Engineer: The target is a bacterial CBS domain-containing protein, with this sequence: MKISEVLDKIGNIPYLAISSDCALNEATEKIAGIRQPRSIYVMDKQGRLQGTLSLGVLIREVIAARHKPQFGVRSLLTRITSEHVADIMDKHVIYAQRDDDLDKVLKRMIFHNIKEIPVVDEDQRIIGNVGILDLWRLVE

The starting nanobody, numbered sequentially along its chain, is: DVQLQESGGGLVQAGGSLRLSCAASGSISSFNEMGWWRQAPGKEREFVARIVRGDIIFLADSVKGRFTISIDSAENTLALQMNRLKPEDTAVYYCFALVGLQYWGQGTQVTVSS

Co-folded model of the target and the binder:
Amino acid sequence: MKISEVLDKIGNIPYLAISSDCALNEATEKIAGIRQPRSIYVMDKQGRLQGTLSLGVLIREVIAARHKPQFGVRSLLTRITSEHVADIMDKHVIYAQRDDDLDKVLKRMIFHNIKEIPVVDEDQRIIGNVGILDLWRLVE
Amino acid sequence: DVQLQESGGGLVQAGGSLRLSCAASGSISSFNEMGWWRQAPGKEREFVARIVRGDIIFLADSVKGRFTISIDSAENTLALQMNRLKPEDTAVYYCFALVGLQYWGQGTQVTVSS
């Protein structure tokens, strides 16, 4: 079974898609009110997968930026208000492609100890998100 | 925030057709994806169709060959054309959008009588 066929059966599990150009404050506001953790995938303007972002890392970086002492006001304010998701994202991304075999993707998820994996097309654009349990259920 | 409003639901006999529409606030050409899920009484919400970045289409196996998903950029709407409807298609149909976050419509009832 190909990953594209998995997406046809289960559709997509919810994930967060954030632009690499998004300011940290904006990213925090976009995720405000989320009741359960979701995978956060970072993409460029063409939807190409650029990285992943931990919710804990995002919150920690925003809190730290708000409480940093002021010295060199212009430089510090520029850094705090102009920092972007790309500056703190994890660029080591584990992903699946639409033509990947389900069993190989499941093995990779187990090896990397990941519960959700983004699916990309030939242009590295995000086309879906699948969970380890959804793959396991389809293996039988 | 993105707001989604479904329309076009109703009662139809088996073998008939319906066209659902979903109007969105904001330009849907910039959305990561849009789609349709449905929920029958006593069942979990299930995937029906989705379109990613306006060009990549996924359809559930149960609706392939019968349902067509499309975007009308001029009207800023998502559509679901449902043909050869079956009683099993009876459900509340929800419009879904992913624009950084996920957004859901309120749903529109589709009832297919035998």

Analyst: Nothing here was measured; every structure and every effect on binding is a model's prediction.

Engineer: The first candidate is G100A/L101Y, in the binder's CDR3. What happens?

Analyst: G100 makes a backbone hydrogen bond with target A17, and L101 rests against target K30 and I34. Predicted binding is weaker, with no reliable pose. The loop may need glycine's flexibility, but either substitution could be responsible.

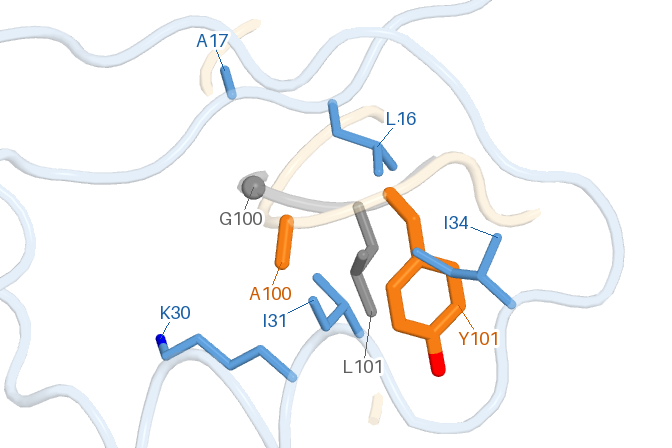
G100A/L101Y near target A17, K30 and I34, with old side chains gray, new ones orange and target residues blue. Only one of the repeated predictions is pictured each time, with dashes for its possible hydrogen bonds; some don't hold up in repeat predictions, and the text doesn't count them.

Engineer: What about E33H, in CDR1?

Analyst: E33 hydrogen-bonds to target N12. The substitution is predicted to be damaging, and the binder cannot be placed with confidence. Histidine probably cannot reproduce the reach and geometry of the carboxylate.

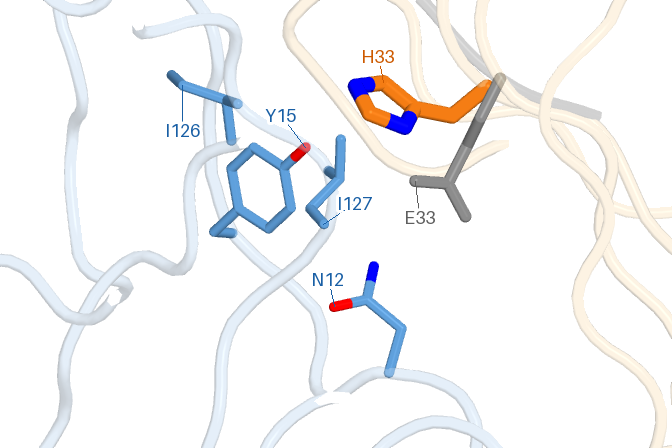
E33H laid onto the reference pose, near target N12 and Y15.

Engineer: And G100I/L101G?

Analyst: The starting design is still the reference, with G100 bonded to target A17 and L101 against target K30 and I34. Predicted affinity is lower, and no dependable pose emerges. Branched isoleucine may restrict the loop, while glycine leaves no side chain to pack.

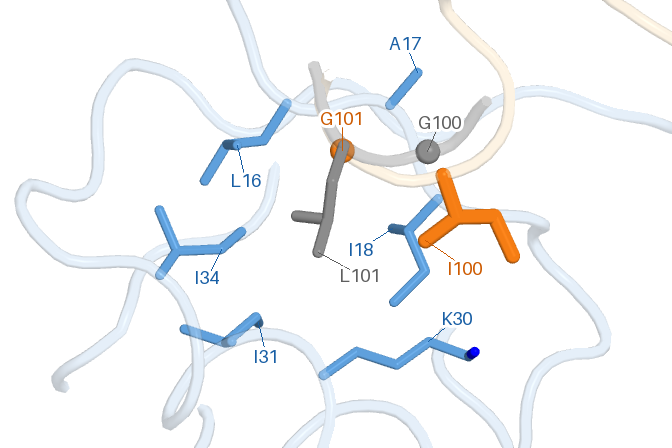
G100I/L101G near target A17, K30 and I34.

Engineer: How does R53N/I56P do, in CDR2?

Analyst: R53 hydrogen-bonds to the backbone of target K45, and I56 grazes target R98, D121 and I127. The modelled interface deteriorates, leaving the pose uncertain. Asparagine may be too short for that bond, and proline may distort the loop.

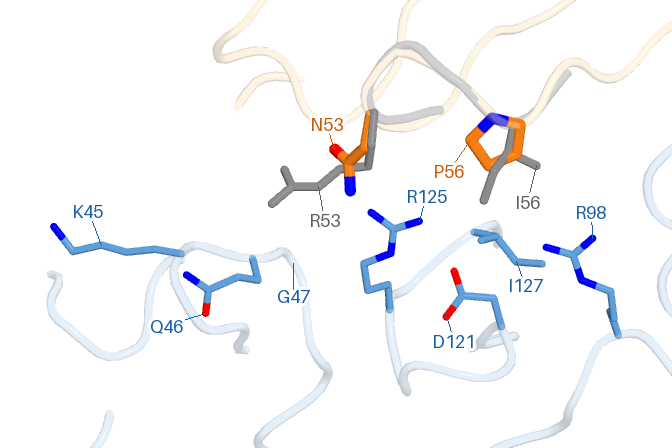
R53N/I56P laid onto the reference pose, near target K45, R98, D121 and I127.

Engineer: Next is V99S/L101Y, in CDR3.

Analyst: V99 has no consistent contact, while L101 lies against target K30 and I34. Predicted binding is much stronger, and this becomes the reference. The binder shifts, with S99 just brushing target Y15 and Y101 brushing target P14. Binder N32 now packs against target Y15, framework W37 replaces F47 against target I10 and G11, and binder R50 stops packing against target N12. The gain likely comes from this reseating, since the new side chains touch so little. Neither can be credited alone.

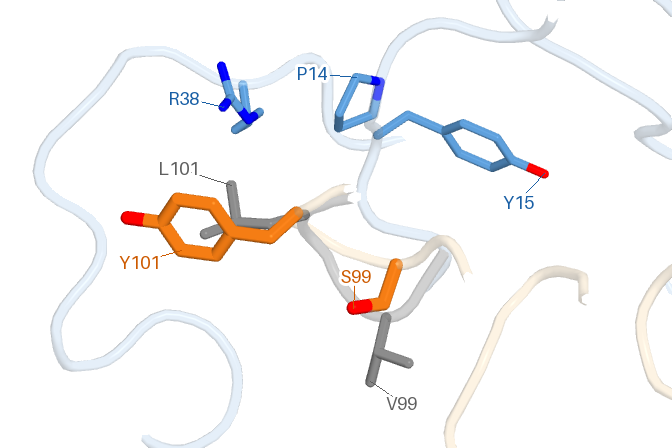
V99S/L101Y near target P14, Y15 and R38, with the old binder laid onto the new pose.

Engineer: From there, what does L98V/Y101Q do?

Analyst: L98, also in CDR3, covers target P14 and Y15, and Y101 only skims P14. The pair is predicted to be damaging. V98 keeps just Y15, and Q101 lightly touches target P14, I34 and R35. Binder Q102 gains packing against P14 and a bond to target N12's backbone, which apparently does not compensate. Valine's shorter reach is a plausible cause.

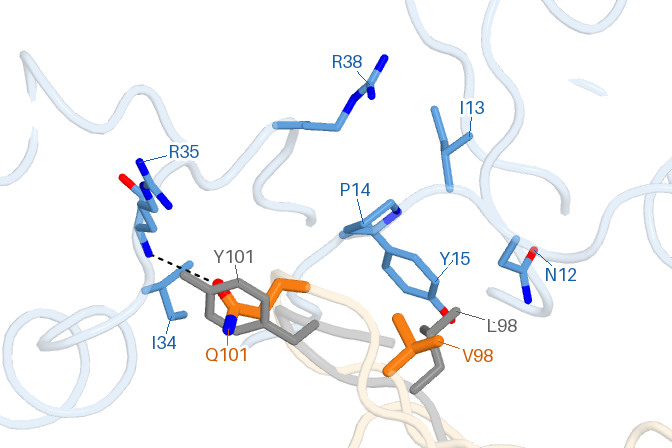
L98V/Y101Q near target P14, Y15, I34 and R35.

Engineer: What about I56P/Y101F?

Analyst: I56 now sits against target R125 and I127, and Y101 grazes target P14. Predicted affinity is far lower, with no credible pose. Phenylalanine removes only a hydroxyl, so I suspect proline, which constrains the backbone and lacks an amide hydrogen. Neither is tested alone, however.

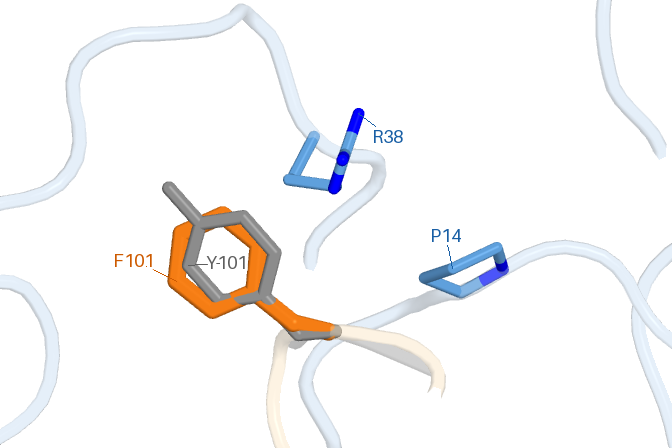
Y101F laid onto the reference pose, near target P14 and R38.

Engineer: And F58I by itself, in CDR2?

Analyst: F58 packs against target I127. The modelled interface improves, and I58 is carried forward. It keeps that contact, while binder R53 gains packing against target I126. A smaller hydrophobic side chain may let CDR2 settle more snugly there.

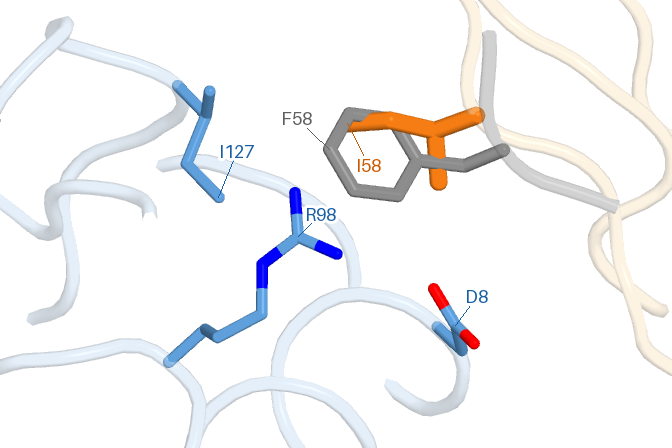
F58I near target D8, R98 and I127.

Engineer: What does E33H do on this reference?

Analyst: E33 still hydrogen-bonds to target N12. Predicted binding is much weaker, and the pose is unresolved. Histidine has now fared poorly in two backgrounds, which suggests that glutamate's hydrogen bonding matters in both poses.

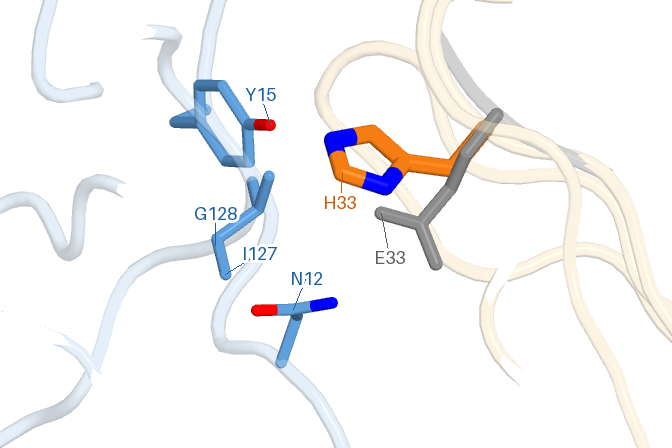
E33H laid onto the reference pose, near target N12, Y15 and I127.

Engineer: How about N32G/R53K, spanning CDR1 and CDR2?

Analyst: N32 rests against target Y15. R53 packs against target M43 and I126 and hydrogen-bonds to the I126 backbone. The pair is predicted to be very damaging, and no trustworthy pose results. Glycine gives up side-chain packing, and lysine keeps the charge but lacks arginine's flat group of hydrogen-bond donors. Either loss could matter.

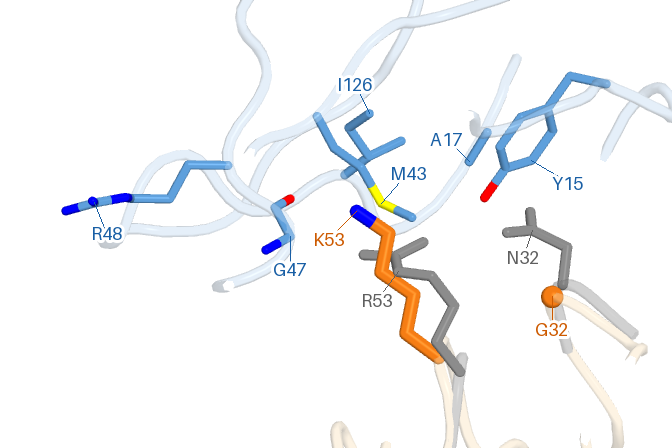
N32G/R53K laid onto the reference pose, near target Y15, M43 and I126.

Engineer: Next is Q102V, in CDR3.

Analyst: Q102 makes only glancing contact with target N12 and P14. Predicted affinity is far lower, without a settled pose. Such light contacts do not explain the loss, though branched valine might alter the loop's shape.

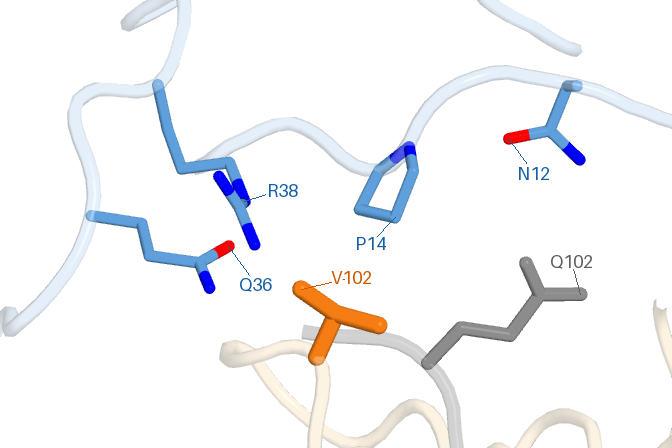
Q102V near target N12, P14 and R38.

Engineer: What happens with I58F/Y101E?

Analyst: I58 lies against target I127, and Y101 skims target P14. The modelled interface deteriorates sharply. F58 still touches I127, and E101 bonds to the backbone of target R35. However, binder R53 loses its packing against target I126, and S99 loses a backbone bond it makes with target Y15 in the reference. Restoring phenylalanine probably undoes the earlier gain, and glutamate may add to the cost despite its new bond.

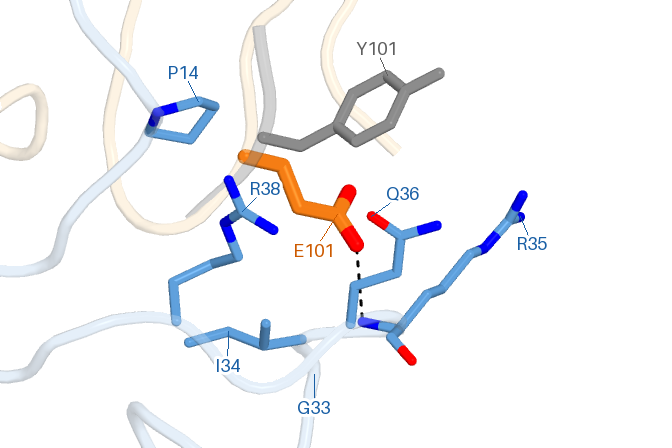
Y101E near target P14, I34, R35 and R38.

Engineer: And R53Y/S99I?

Analyst: R53 contacts target M43 and I126, and S99 has that backbone bond with target Y15. Predicted binding is much weaker, and the binder's placement is uncertain. A rigid ring may not reach the I126 backbone as arginine does, and isoleucine may crowd CDR3. Their effects cannot be separated.

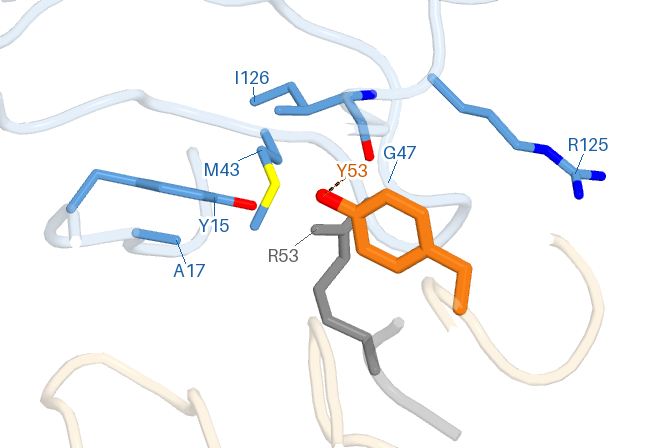
R53Y near target M43, R125 and I126.

Engineer: What about V52I/I56Y, both in CDR2?

Analyst: V52 only brushes target Y15, I126 and I127, while I56 packs against target R125 and I127. The pair is predicted to be advantageous, making this the reference. I52 packs against I127. Y56 keeps isoleucine's contacts, adds packing against target D121, and hydrogen-bonds to D121 and target R98. Binder N32 gains packing and a bond to the backbone at target A17, and E33 bonds to target Y15, although the R53 packing against I126 and the S99 backbone bond are lost. Tyrosine seems suited to a hydrophobic patch with charged edges, but I52 may share the credit.

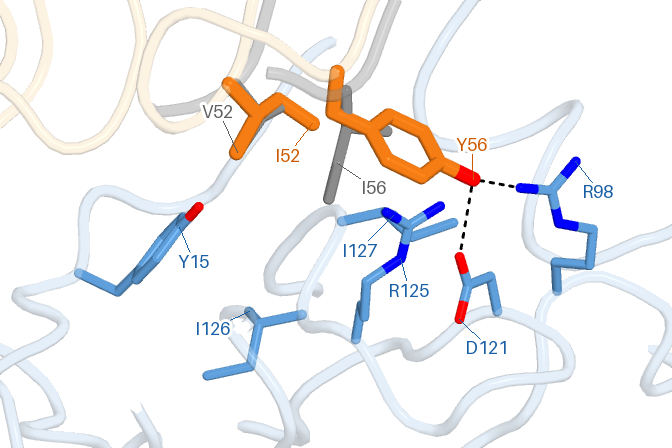
V52I/I56Y near target R98, D121, R125 and I127.

Engineer: How does L98V do alone?

Analyst: L98 now spans target N12, P14 and Y15. Predicted affinity is lower. V98 retains P14 and Y15 but loses N12, so leucine's extra length probably helps cover this loop.

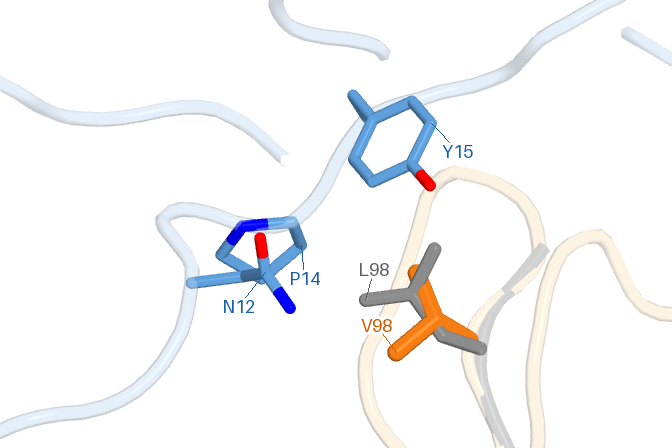
L98V near target N12, P14 and Y15.

Engineer: And N32D/G100S?

Analyst: N32 packs against target L16 and A17 and bonds to the A17 backbone. G100 now makes a backbone bond with target Y15. The pair is predicted to be highly damaging. D32 merely grazes Y15 and A17. S100 instead packs against target L16 and I34, with a backbone bond to target R38, and Y101 also meets I34. Binder E33 loses its bond to Y15, and R53 moves away from target G47 and R125. Aspartate lacks asparagine's side-chain donor and serine may redirect CDR3, so either could loosen the fit along target Y15 to A17.

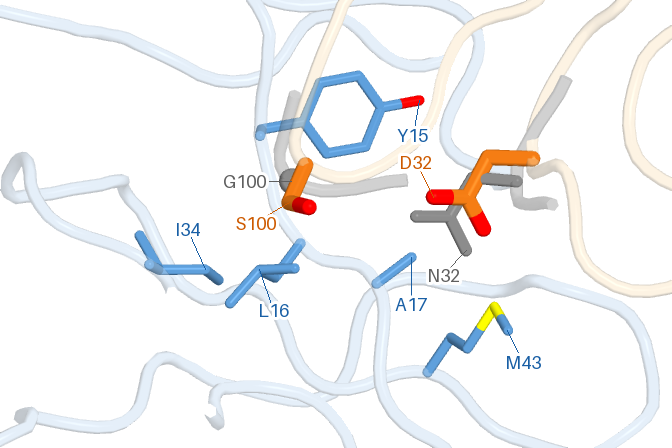
N32D/G100S near target Y15, L16, A17 and I34.

Engineer: What does Y56H/L98F do?

Analyst: Y56 bonds to target R98 and D121 and packs against D121, R125 and I127, while L98 covers target N12, P14 and Y15. The modelled interface deteriorates greatly. H56 keeps the D121 bond and R125 packing but loses R98 and I127. F98 trades N12 for target I13. Binder N32 also loses its hold on target A17, and E33 its bond to Y15. Histidine may be too short to span its site, and phenylalanine's bulk may displace CDR1.

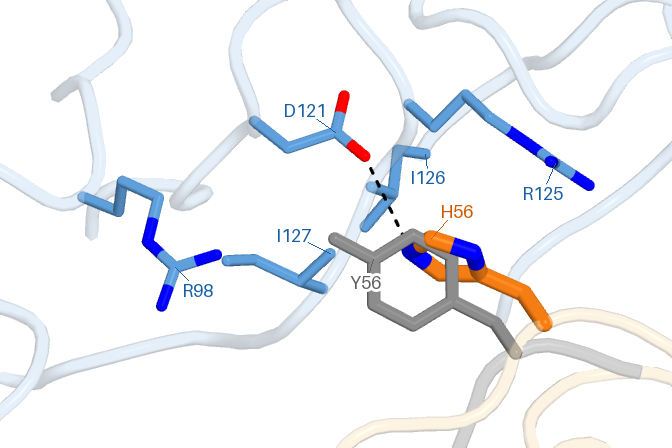
Y56H near target R98, D121, R125 and I127.

Engineer: Which design comes out best overall?

Analyst: The one carrying V52I/I56Y/F58I/V99S/L101Y, with a confidently modelled interface and much stronger predicted binding than the start: DVQLQESGGGLVQAGGSLRLSCAASGSISSFNEMGWWRQAPGKEREFVARIIRGDYIILADSVKGRFTISIDSAENTLALQMNRLKPEDTAVYYCFALSGYQYWGQGTQVTVSS

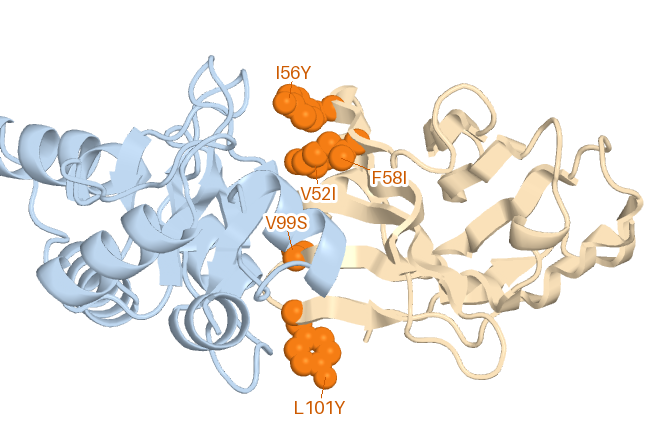
The final complex, with the target pale blue, the binder pale orange and side chains that differ from the start as orange spheres.

Engineer: So what does this target want from a binder?

Analyst: The predictions favor holding two neighboring regions. Along target I10 to A17, binder W37 supplies aromatic packing, L98 a medium-sized hydrophobic side chain, and N32 and E33 polar groups for hydrogen bonds, while flexible G100 bonds backbone to backbone. Around target I126 and I127, they favor isoleucine at binder 52, arginines at 50 and 53 that reach the target backbone, and tyrosine at 56 to pack while bonding to target R98 and D121. They also prefer isoleucine to phenylalanine at binder 58, the S99 and Y101 pairing, and keeping Q102, although direct contacts explain little of this.

The predictions argue against E33H, L98V and Q102V, each damaging alone. Proline at binder 56, phenylalanine at 98 and replacements of N32, R53 or G100 also look unfavorable, though that evidence comes only from paired substitutions.